# Mutating a minibinder against TabA, step by step

The target is the toxin-antitoxin biofilm protein TabA from Bacillota.

Target sequence: MIRDKIENIGQYEGSHPLFRIAFAYLKNYQGAEVGKYHLDNGVFAMVQRYTAKQESECTWEAHKKYIDIQYIVSGQETICTAYENNLTITVPYNPEKDISFYEGEGTRQELNGGEFLILFPWDTHKPGIGEGNVEKIVVKIPY

Starting binder sequence: MNEELKEKLKKIAEDFASSGMSYQEYYDKLESQINEFGDPTEEELEELEEMLEVYAYPGSVAFQFLDSYRRRRQ

Predicted complex (target, then binder):
């Protein structure tokens, strides 16, 4: 898992060949409607606006086919993170939907606008926690 | 492909995203609306899942709901 401010995101470009595509999208983002946007080489972005929920309603999840970049455009969101083997699987991996679900405890990542997480397949996360309105971009990069 | 159903489910997802609606209330509203229109095909459920993923955060909620819905229908 990588956590940083958007102005530092370029430091991580060498970590994956497709990060250039994702980082260019995030750095040039100037607003869009809620929706899914296809980029080059199988990379896509989802622009989301929502009211964050209570932690007890949020669920641990992981993805195996994509790396997630979760970028907070505005607002505040807590995303809990943990290594997969520190959690108990509750719903086995579904390869068609690229998702599995877990339960357990992890580290709270309290993100403000301008901050991001890069979540690799082993970075299990529980997103969406908070009390206010959030605009978030999730960029999915083939792994 | 019932456009009336899609519009109603989209509205429920938007309300869930923009309010304090609980996950359980969201799931109940989705199921109630689907049952009013009859038994959707698997293709229709896939279209609904993609639509719900876009409009309701977190997108995994759409998968969880539809996985549960499919299991109860089997």
């Amino acid at each position: 898992m990588i956590r940083d401010k958007i102005e530092n995101i370029g430091q991580y470009e060498g970590s994956h060949p497709l990060f250039r595509i994702a980082f260019a999208y995030l750095k040039n983002y100037q607003g869009a409607e809620v929706g899914k946007y296809h980029l080059d080489n199988g990379v896509f972005a989802m622009v989301q606006r929502y009211t964050a929920k209570q932690e007890s309603e949020c669920t641990w999840e992981a993805h195996k086919k994509y790396i997630d970049i979760q970028y907070i455009v505005s607002g505040q969101e807590t995303i809990c993170t943990a290594y997969e083997n520190n959690l108990t699987i509750t719903v086995p991996y579904n390869p068609e939907k690229d998702i599995s679900f877990y339960e357990g405890e992890g580290t709270r990542q309290e993100l403000n606008g301008g901050e991001f997480l890069i979540l690799f397949p082993w970075d299990t996360h529980k997103p969406g926690i908070g009390e206010g309105n959030v605009e978030k971009i999730v960029v999915k990069i083939p792994y | 492909m019932n456009e009336e159903l899609k519009e109603k489910l989209k509205k429920i997802a938007e309300d869930f995203a923009s309010s304090g609606m609980s996950y359980q209330e969201y799931y109940d509203k989705l199921e109630s609306q689907i049952n009013e229109f009859g038994d959707p095909t698997e293709e229709e459920l896939e279209e609904l899942e993609e639509m719900l993923e876009v409009y309701a955060y977190p997108g995994s909620v759409a998968f969880q709901f539809l996985d549960s819905y499919r299991r109860r229908r089997q």

Every structure here is predicted, and every binding outcome is computed from those structures rather than measured.

## Step 1: V54I

Is V54I predicted to be favourable or unfavourable for binding?

Result: Favourable in the model, so this variant becomes the incumbent, the best design so far.

Val54, in the binder's third helix, rests against the target's Gly35. Isoleucine keeps that contact and also reaches the target's Lys36, while the binder's Tyr57 loses touch with the target's Pro127. Glycine has no side chain and leaves the strand exposed, so a slightly longer nonpolar residue probably covers this surface better.

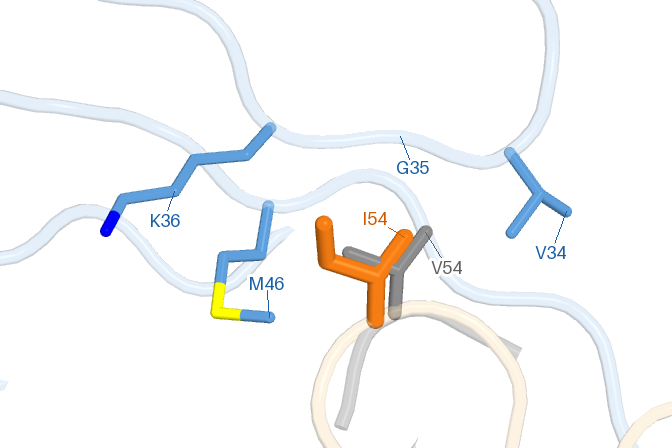
V54I beside the target's Val34, Gly35, Lys36 and Met46, with the old side chain in gray, the new one in orange and target residues in blue. These views use one predicted model apiece and draw its polar contacts as dashes; the text follows the consensus of the predictions, so the two can differ.

## Step 2: E46D + Y55W

Which way does predicted binding move with E46D + Y55W?

Result: Downward. The incumbent stays.

Both positions lie in the binder's third helix. Glu46 forms a salt bridge with the target's Lys97, which the shorter aspartate does not keep. Tyr55 grazes the target's Val34, whereas tryptophan finds no stable contact despite its larger ring. Either loss could matter, and the pair does not separate them.

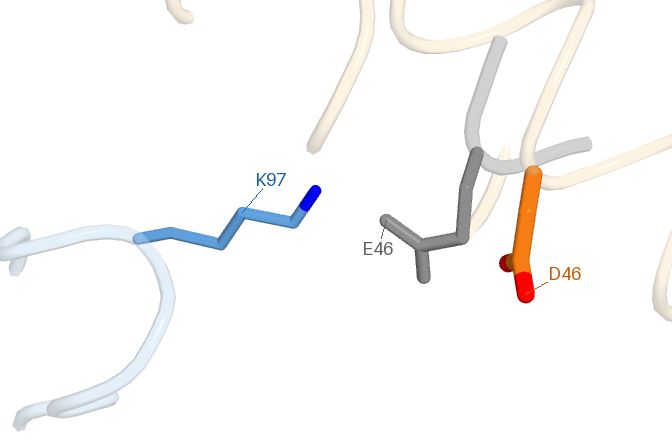
E46D with the target's Lys97.

## Step 3: F16Y + Q64L

Is modelled binding preserved, improved or reduced after F16Y + Q64L?

Result: Improved. Both mutations join the incumbent.

In the binder's first helix, Tyr16 does what phenylalanine did, lying against the target's Lys53 and hydrogen bonding to it through the backbone. In the fourth helix, Leu64 inherits glutamine's contact with the target's Phe101. Leucine is plausibly a better partner for an aromatic ring than a polar amide is, but neither mutation can be credited alone. The gain comes even though the binder's Tyr23 lets go of the target's Lys53 and Glu57.

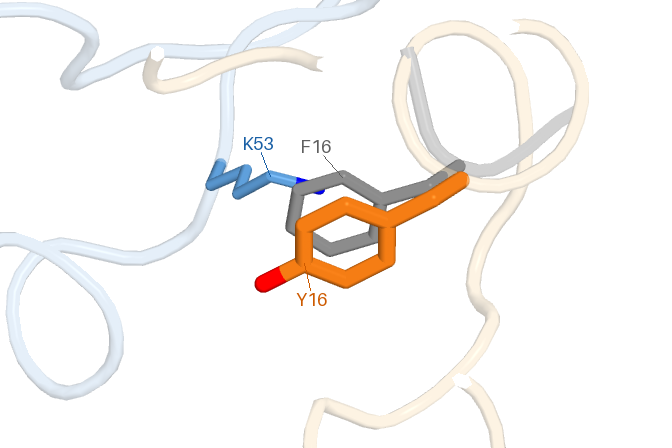
F16Y with the target's Lys53.

## Step 4: Y23K + F63V

Is the Y23K + F63V variant expected to bind worse than the incumbent?

Result: No, it is predicted to bind better, and both mutations are kept.

Tyr23, in the binder's second helix, has no lasting target contact at this point. Lys23 makes a backbone hydrogen bond to the target's Glu57, and its positive charge may suit that acidic neighbour. In the fourth helix, Phe63 touches the target's Asn94, Lys97, Ile99 and Phe101, and the smaller valine retains all but Asn94. A large ring therefore seems unnecessary there.

Elsewhere, the binder's Ser19 gains a backbone hydrogen bond to the target's Lys53. The binder's Glu46 loses its salt bridge to the target's Lys97, which suggests that this bridge is dispensable.

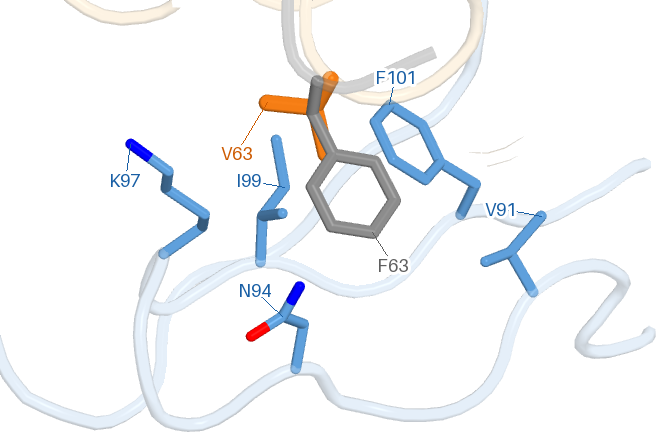
F63V among the target's Val91, Asn94, Lys97, Ile99 and Phe101.

## Step 5: N2F + A17S

Does the prediction make N2F + A17S favourable or unfavourable for binding?

Result: Unfavourable in the model. Neither mutation is kept.

Position 2, in the binder's N-terminal loop, has no regular contact with the target as either residue. Ala17, in the first helix, shares a backbone-to-backbone hydrogen bond with the target's Thr51, and serine preserves it. The binder's Glu53 gains a salt bridge to the target's Lys97, while its Pro58 leaves the target's Lys53. Serine's weaker preference for helices or an exposed phenylalanine could be responsible, but the contacts do not settle it.

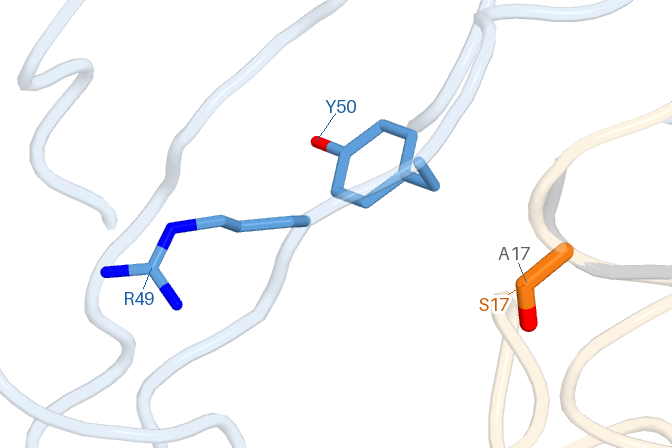
A17S near the target's Arg49 and Tyr50.

## Step 6: S22D

In which direction does S22D shift computed binding?

Result: Downward in the prediction, so Ser22 remains.

This residue sits in the loop before the binder's second helix and only brushes the target's Glu57, whether it is serine or aspartate. The binder's Lys23 now packs against that glutamate too. The likely problem is charge, since aspartate places one carboxylate near another.

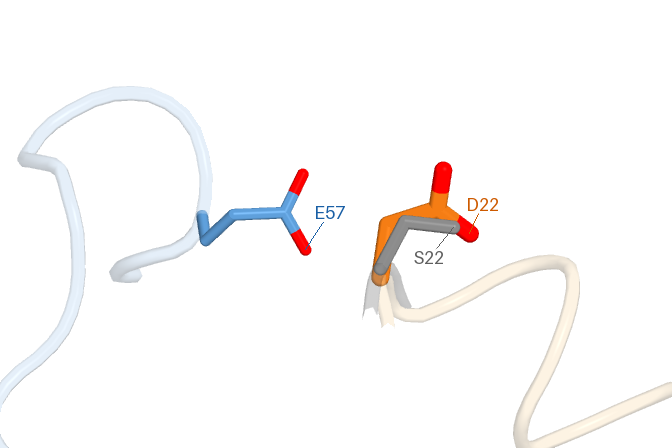
S22D with the target's Glu57.

## Step 7: S68Y

Does S68Y preserve, improve or reduce predicted binding?

Result: It improves it. Tyr68 enters the incumbent.

Neither serine nor tyrosine at this position in the binder's fourth helix touches the target consistently, so contacts do not explain the gain. Tyrosine might help steady the helix that carries the binder's Ser60, Val63 and Leu64, but that is conjecture.

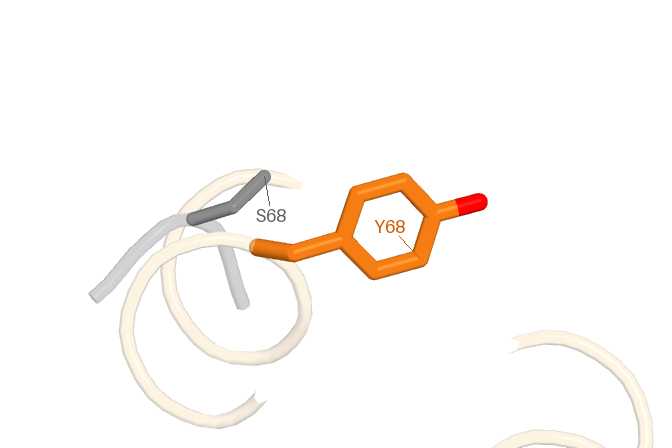
S68Y, with no target residue near enough to be drawn.

## Step 8: D39N

Does the model rate the D39N variant a worse binder than the incumbent?

Result: No, the two are predicted to be about equivalent. Asp39 stays.

Position 39 lies in the loop between the binder's second and third helices, where neither residue engages the target. The binder's Val63 picks up contact with the target's Phe101, without evident benefit. Removing a charge away from the interface appears to matter little here.

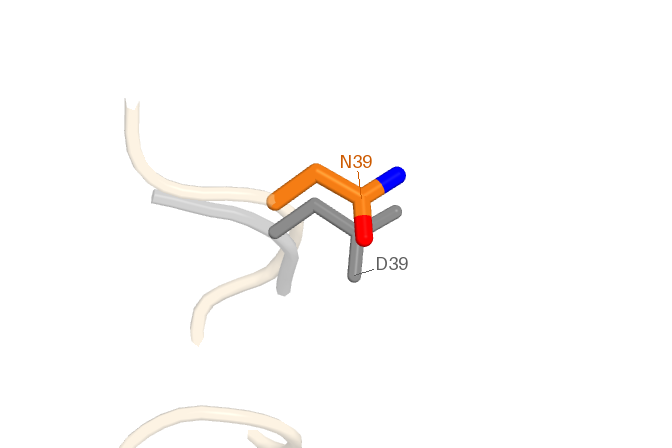
D39N, with no target residue close enough to show.

## Step 9: M51L + D67H

Should M51L + D67H be favourable or unfavourable for modelled binding?

Result: Unfavourable in the model. The incumbent is unchanged.

Position 51, in the binder's third helix, makes no persistent target contact before or after. In the fourth helix, histidine reaches the target's Val91, which Asp67 did not. Other contacts rearrange: the binder's Val63 trades the target's Ile99 for Phe101, the binder's Pro58 leaves the target's Lys53, and the binder's Glu53 pairs with the target's Lys97. The new histidine contact may come at the expense of the surrounding fit, although this step cannot assign blame.

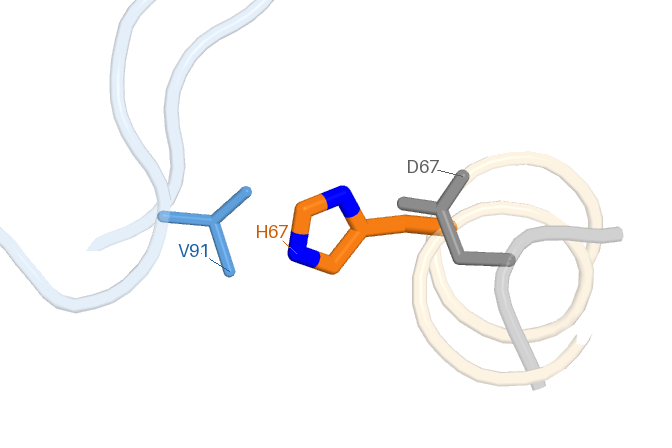
D67H with the target's Val91.

## Step 10: S60G

Where does predicted binding go with S60G?

Result: Downward. Ser60 is retained.

Near the start of the binder's fourth helix, Ser60 hydrogen bonds to the target's Glu61 and nestles against the target's Phe101. Glycine bonds to Glu61 through its backbone but loses the packing, and the binder's Val63 touches Phe101 instead. The small polar side chain seems to do work that backbone alone cannot, and glycine may also loosen the helix.

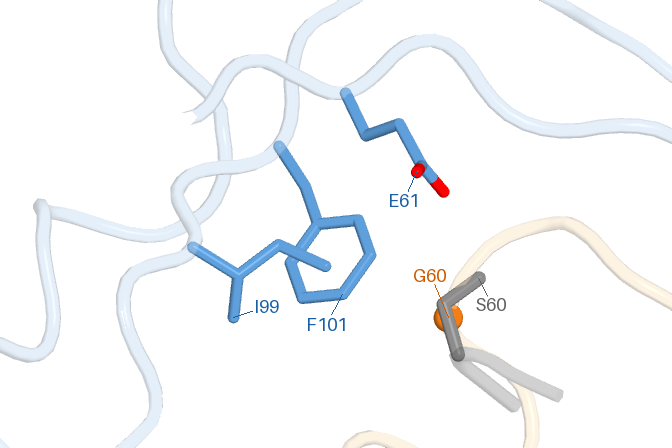
S60G beside the target's Glu61, Ile99 and Phe101.

## Step 11: D67H

With D67H alone, is computed binding preserved, improved or reduced?

Result: Reduced in the prediction, so Asp67 stays.

Histidine again meets the target's Val91, and the binder's Glu53, Pro58 and Val63 change partners just as in step 9. The binder's Glu49 also loses its salt bridge to the target's Lys97. D67H is thus enough to lower predicted binding without M51L, perhaps because reaching Val91 shifts the helix from a better position.

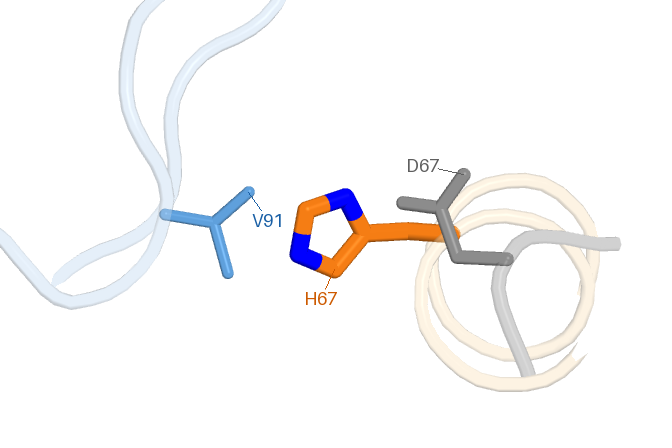
D67H on its own, with the target's Val91.

## Step 12: E25A + G59P

Is the E25A + G59P variant predicted to be worse at binding than the incumbent?

Result: No, it comes out roughly equal in the model. Neither mutation is adopted.

Position 25, in the binder's second helix, stays clear of the target. At the start of the fourth helix, proline packs against the target's Met46, where Gly59 had no stable contact. Proline is often tolerated in a helix's first turn. However, the binder's Pro58 and Val63 lose the target's Lys53 and Ile99, respectively, so gains and losses may cancel.

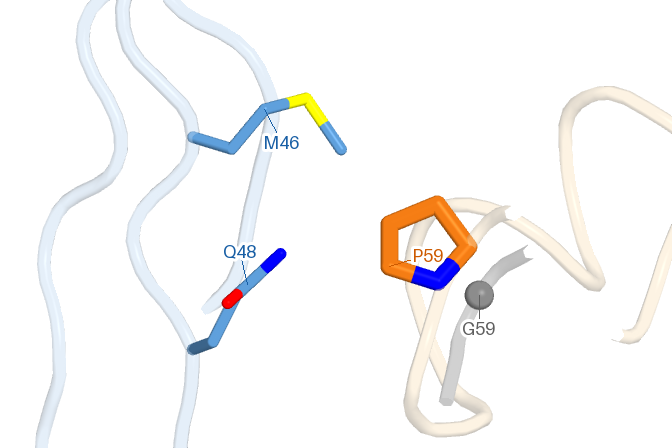
G59P near the target's Met46 and Gln48.

## Step 13: E25A

Taken by itself, is E25A favourable or unfavourable for predicted binding?

Result: Neither; it looks neutral. The incumbent keeps Glu25.

Glutamate and alanine both suit a helix, and neither holds on to the target from here. Since E25A changes little alone, G59P was probably close to neutral in step 12 as well.

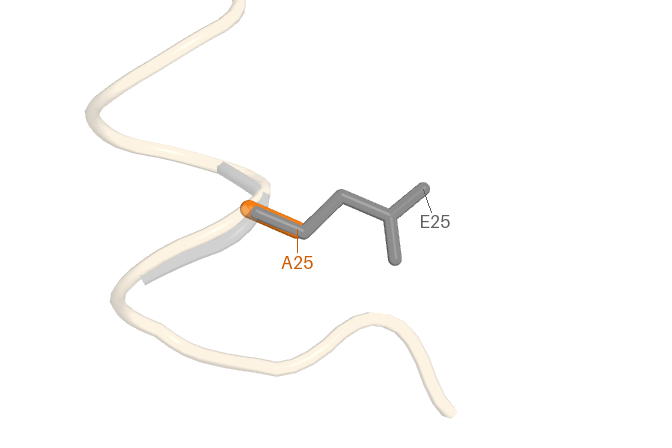
E25A, with no target residue within drawing range.

## Step 14: S19T

Which way does modelled binding move with S19T?

Result: Nowhere; the prediction stays about flat, and Ser19 remains.

In the loop after the binder's first helix, Ser19 now only skims the target's Thr51 and Lys53. Threonine keeps a faint contact with Lys53 alone. At this edge of the interface, an added methyl group apparently has little to gain or disturb.

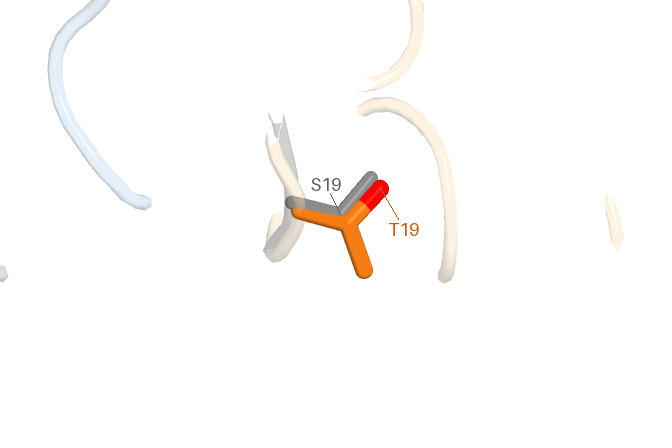
S19T, with no target residue close enough to be drawn.

## Step 15: S60W

Is expected binding preserved, improved or reduced after S60W?

Result: Reduced in the model. The incumbent stands.

Like serine, tryptophan hydrogen bonds to the target's Glu61 and touches Phe101, and it also reaches the target's Thr59 and Ile99. Yet the binder's Tyr16 stops packing against the target's Lys53, and the binder's Lys23 loses its hydrogen bonds to the target's Glu57 and Thr59. The bulky ring may wedge that part of the interface open. Together with step 10, this suggests that position 60 needs a side chain, but a small one.

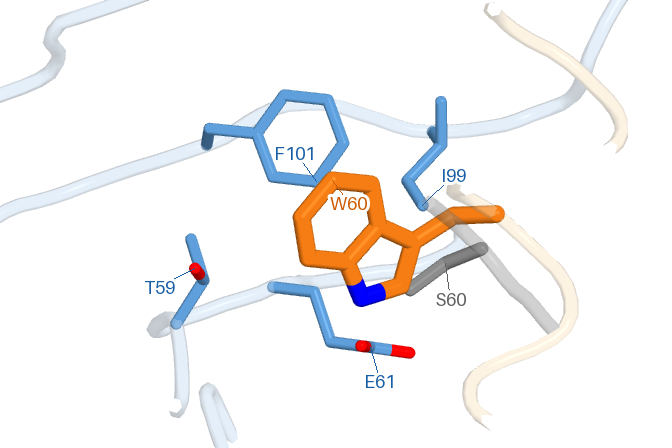
S60W among the target's Thr59, Glu61, Ile99 and Phe101.

## Step 16: Y57S

Is the Y57S variant a worse predicted binder than the incumbent?

Result: Yes, it is worse in the model, and Tyr57 is kept.

From the loop between the binder's third and fourth helices, Tyr57 packs against the target's Gln48, Tyr50, Gly128 and Lys136 and hydrogen bonds to Lys136. Serine gives all this up and merely grazes the target's Lys53. The binder's Pro58 takes over contact with Tyr50 and Gly128, and its Ser60 adds a backbone hydrogen bond to the target's Glu61, while its Val63 loses the target's Ile99. These adjustments apparently cannot replace a ring that fills the site and carries a hydroxyl at its tip.

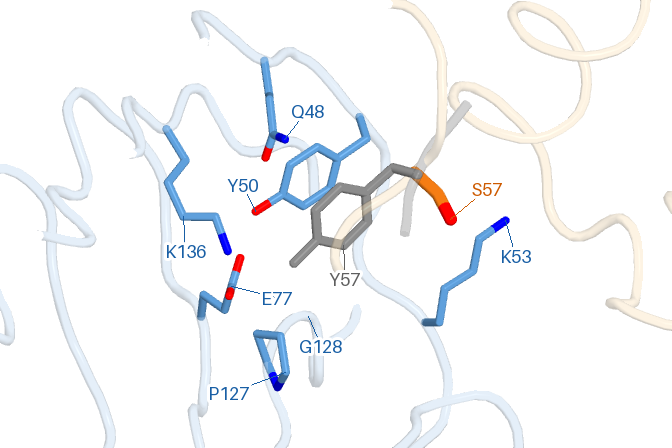
Y57S with the target's Gln48, Tyr50, Lys53, Glu77, Pro127, Gly128 and Lys136.

## Step 17: N2L

Is N2L computed to be favourable or unfavourable for binding?

Result: Unfavourable in the prediction. Asn2 stays.

Neither residue contacts the target reliably, and the only change is that the binder's Val63 touches the target's Phe101. The interface offers no clear explanation. Asparagine often caps the start of a helix, which leucine and phenylalanine do poorly, so a lost cap would fit both this step and step 5.

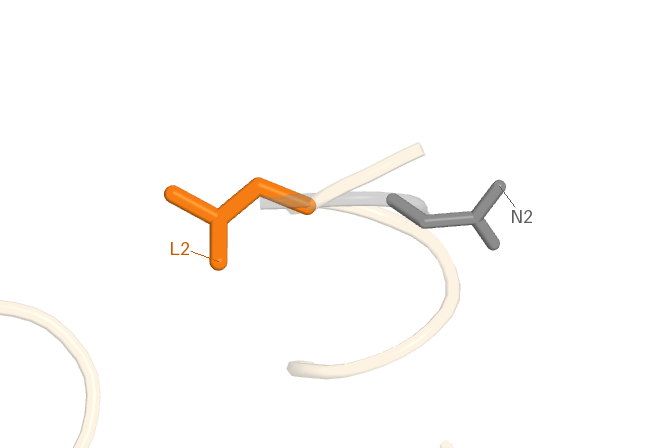
N2L, with no target residue near enough to show.

## The best design

The best design is the incumbent from step 7, carrying V54I + F16Y + Q64L + Y23K + F63V + S68Y. It is predicted to bind far better than the starting design, and its interface is modelled with confidence.

Final binder sequence: MNEELKEKLKKIAEDYASSGMSKQEYYDKLESQINEFGDPTEEELEELEEMLEIYAYPGSVAVLFLDYYRRRRQ

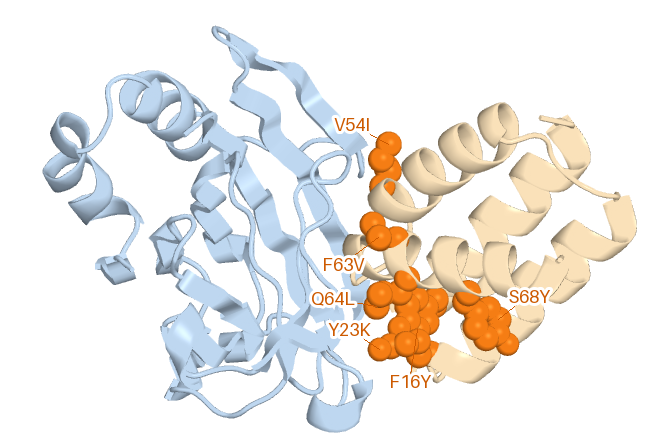
The whole final complex, with the target in pale blue, the binder in pale orange and side chains that differ from the start as orange spheres.

## What TabA wants from a binder

The predictions favour tyrosine at binder position 57, filling the site formed by the target's Gln48, Tyr50, Gly128 and Lys136. They favour a small polar residue at binder position 60, beside the target's Glu61 and Phe101, and isoleucine over valine at position 54, across the target's Gly35 and Lys36.

Aliphatic side chains appear to suit the nearby surface, with the binder's Val63 against the target's Lys97 and Ile99 and its Leu64 against Phe101, though each arrived with another mutation. The same caveat applies to the binder's Tyr16, against the target's Lys53, and its Lys23, bonded to the target's Glu57 and Thr59. The backbone of binder residues 16 to 18 holds the target's Thr51 and Lys53. The binder's Glu49 pairs with the target's Lys97, and its Tyr55 and Pro58 rest on the target's Val34 and Lys53, respectively. Tyrosine is also favoured at binder position 68, for reasons the contacts do not reveal.

In the binder, the predictions argue against shrinking Tyr57 to serine, putting glycine or tryptophan at position 60, and placing aspartate at position 22 near the target's Glu57. They also disfavour histidine at position 67 and a hydrophobic replacement for Asn2. Above all, they favour side chains that fit without displacing other contacts: His67 and Trp60 both touch more of the target than the residues they replace, yet both lower predicted binding.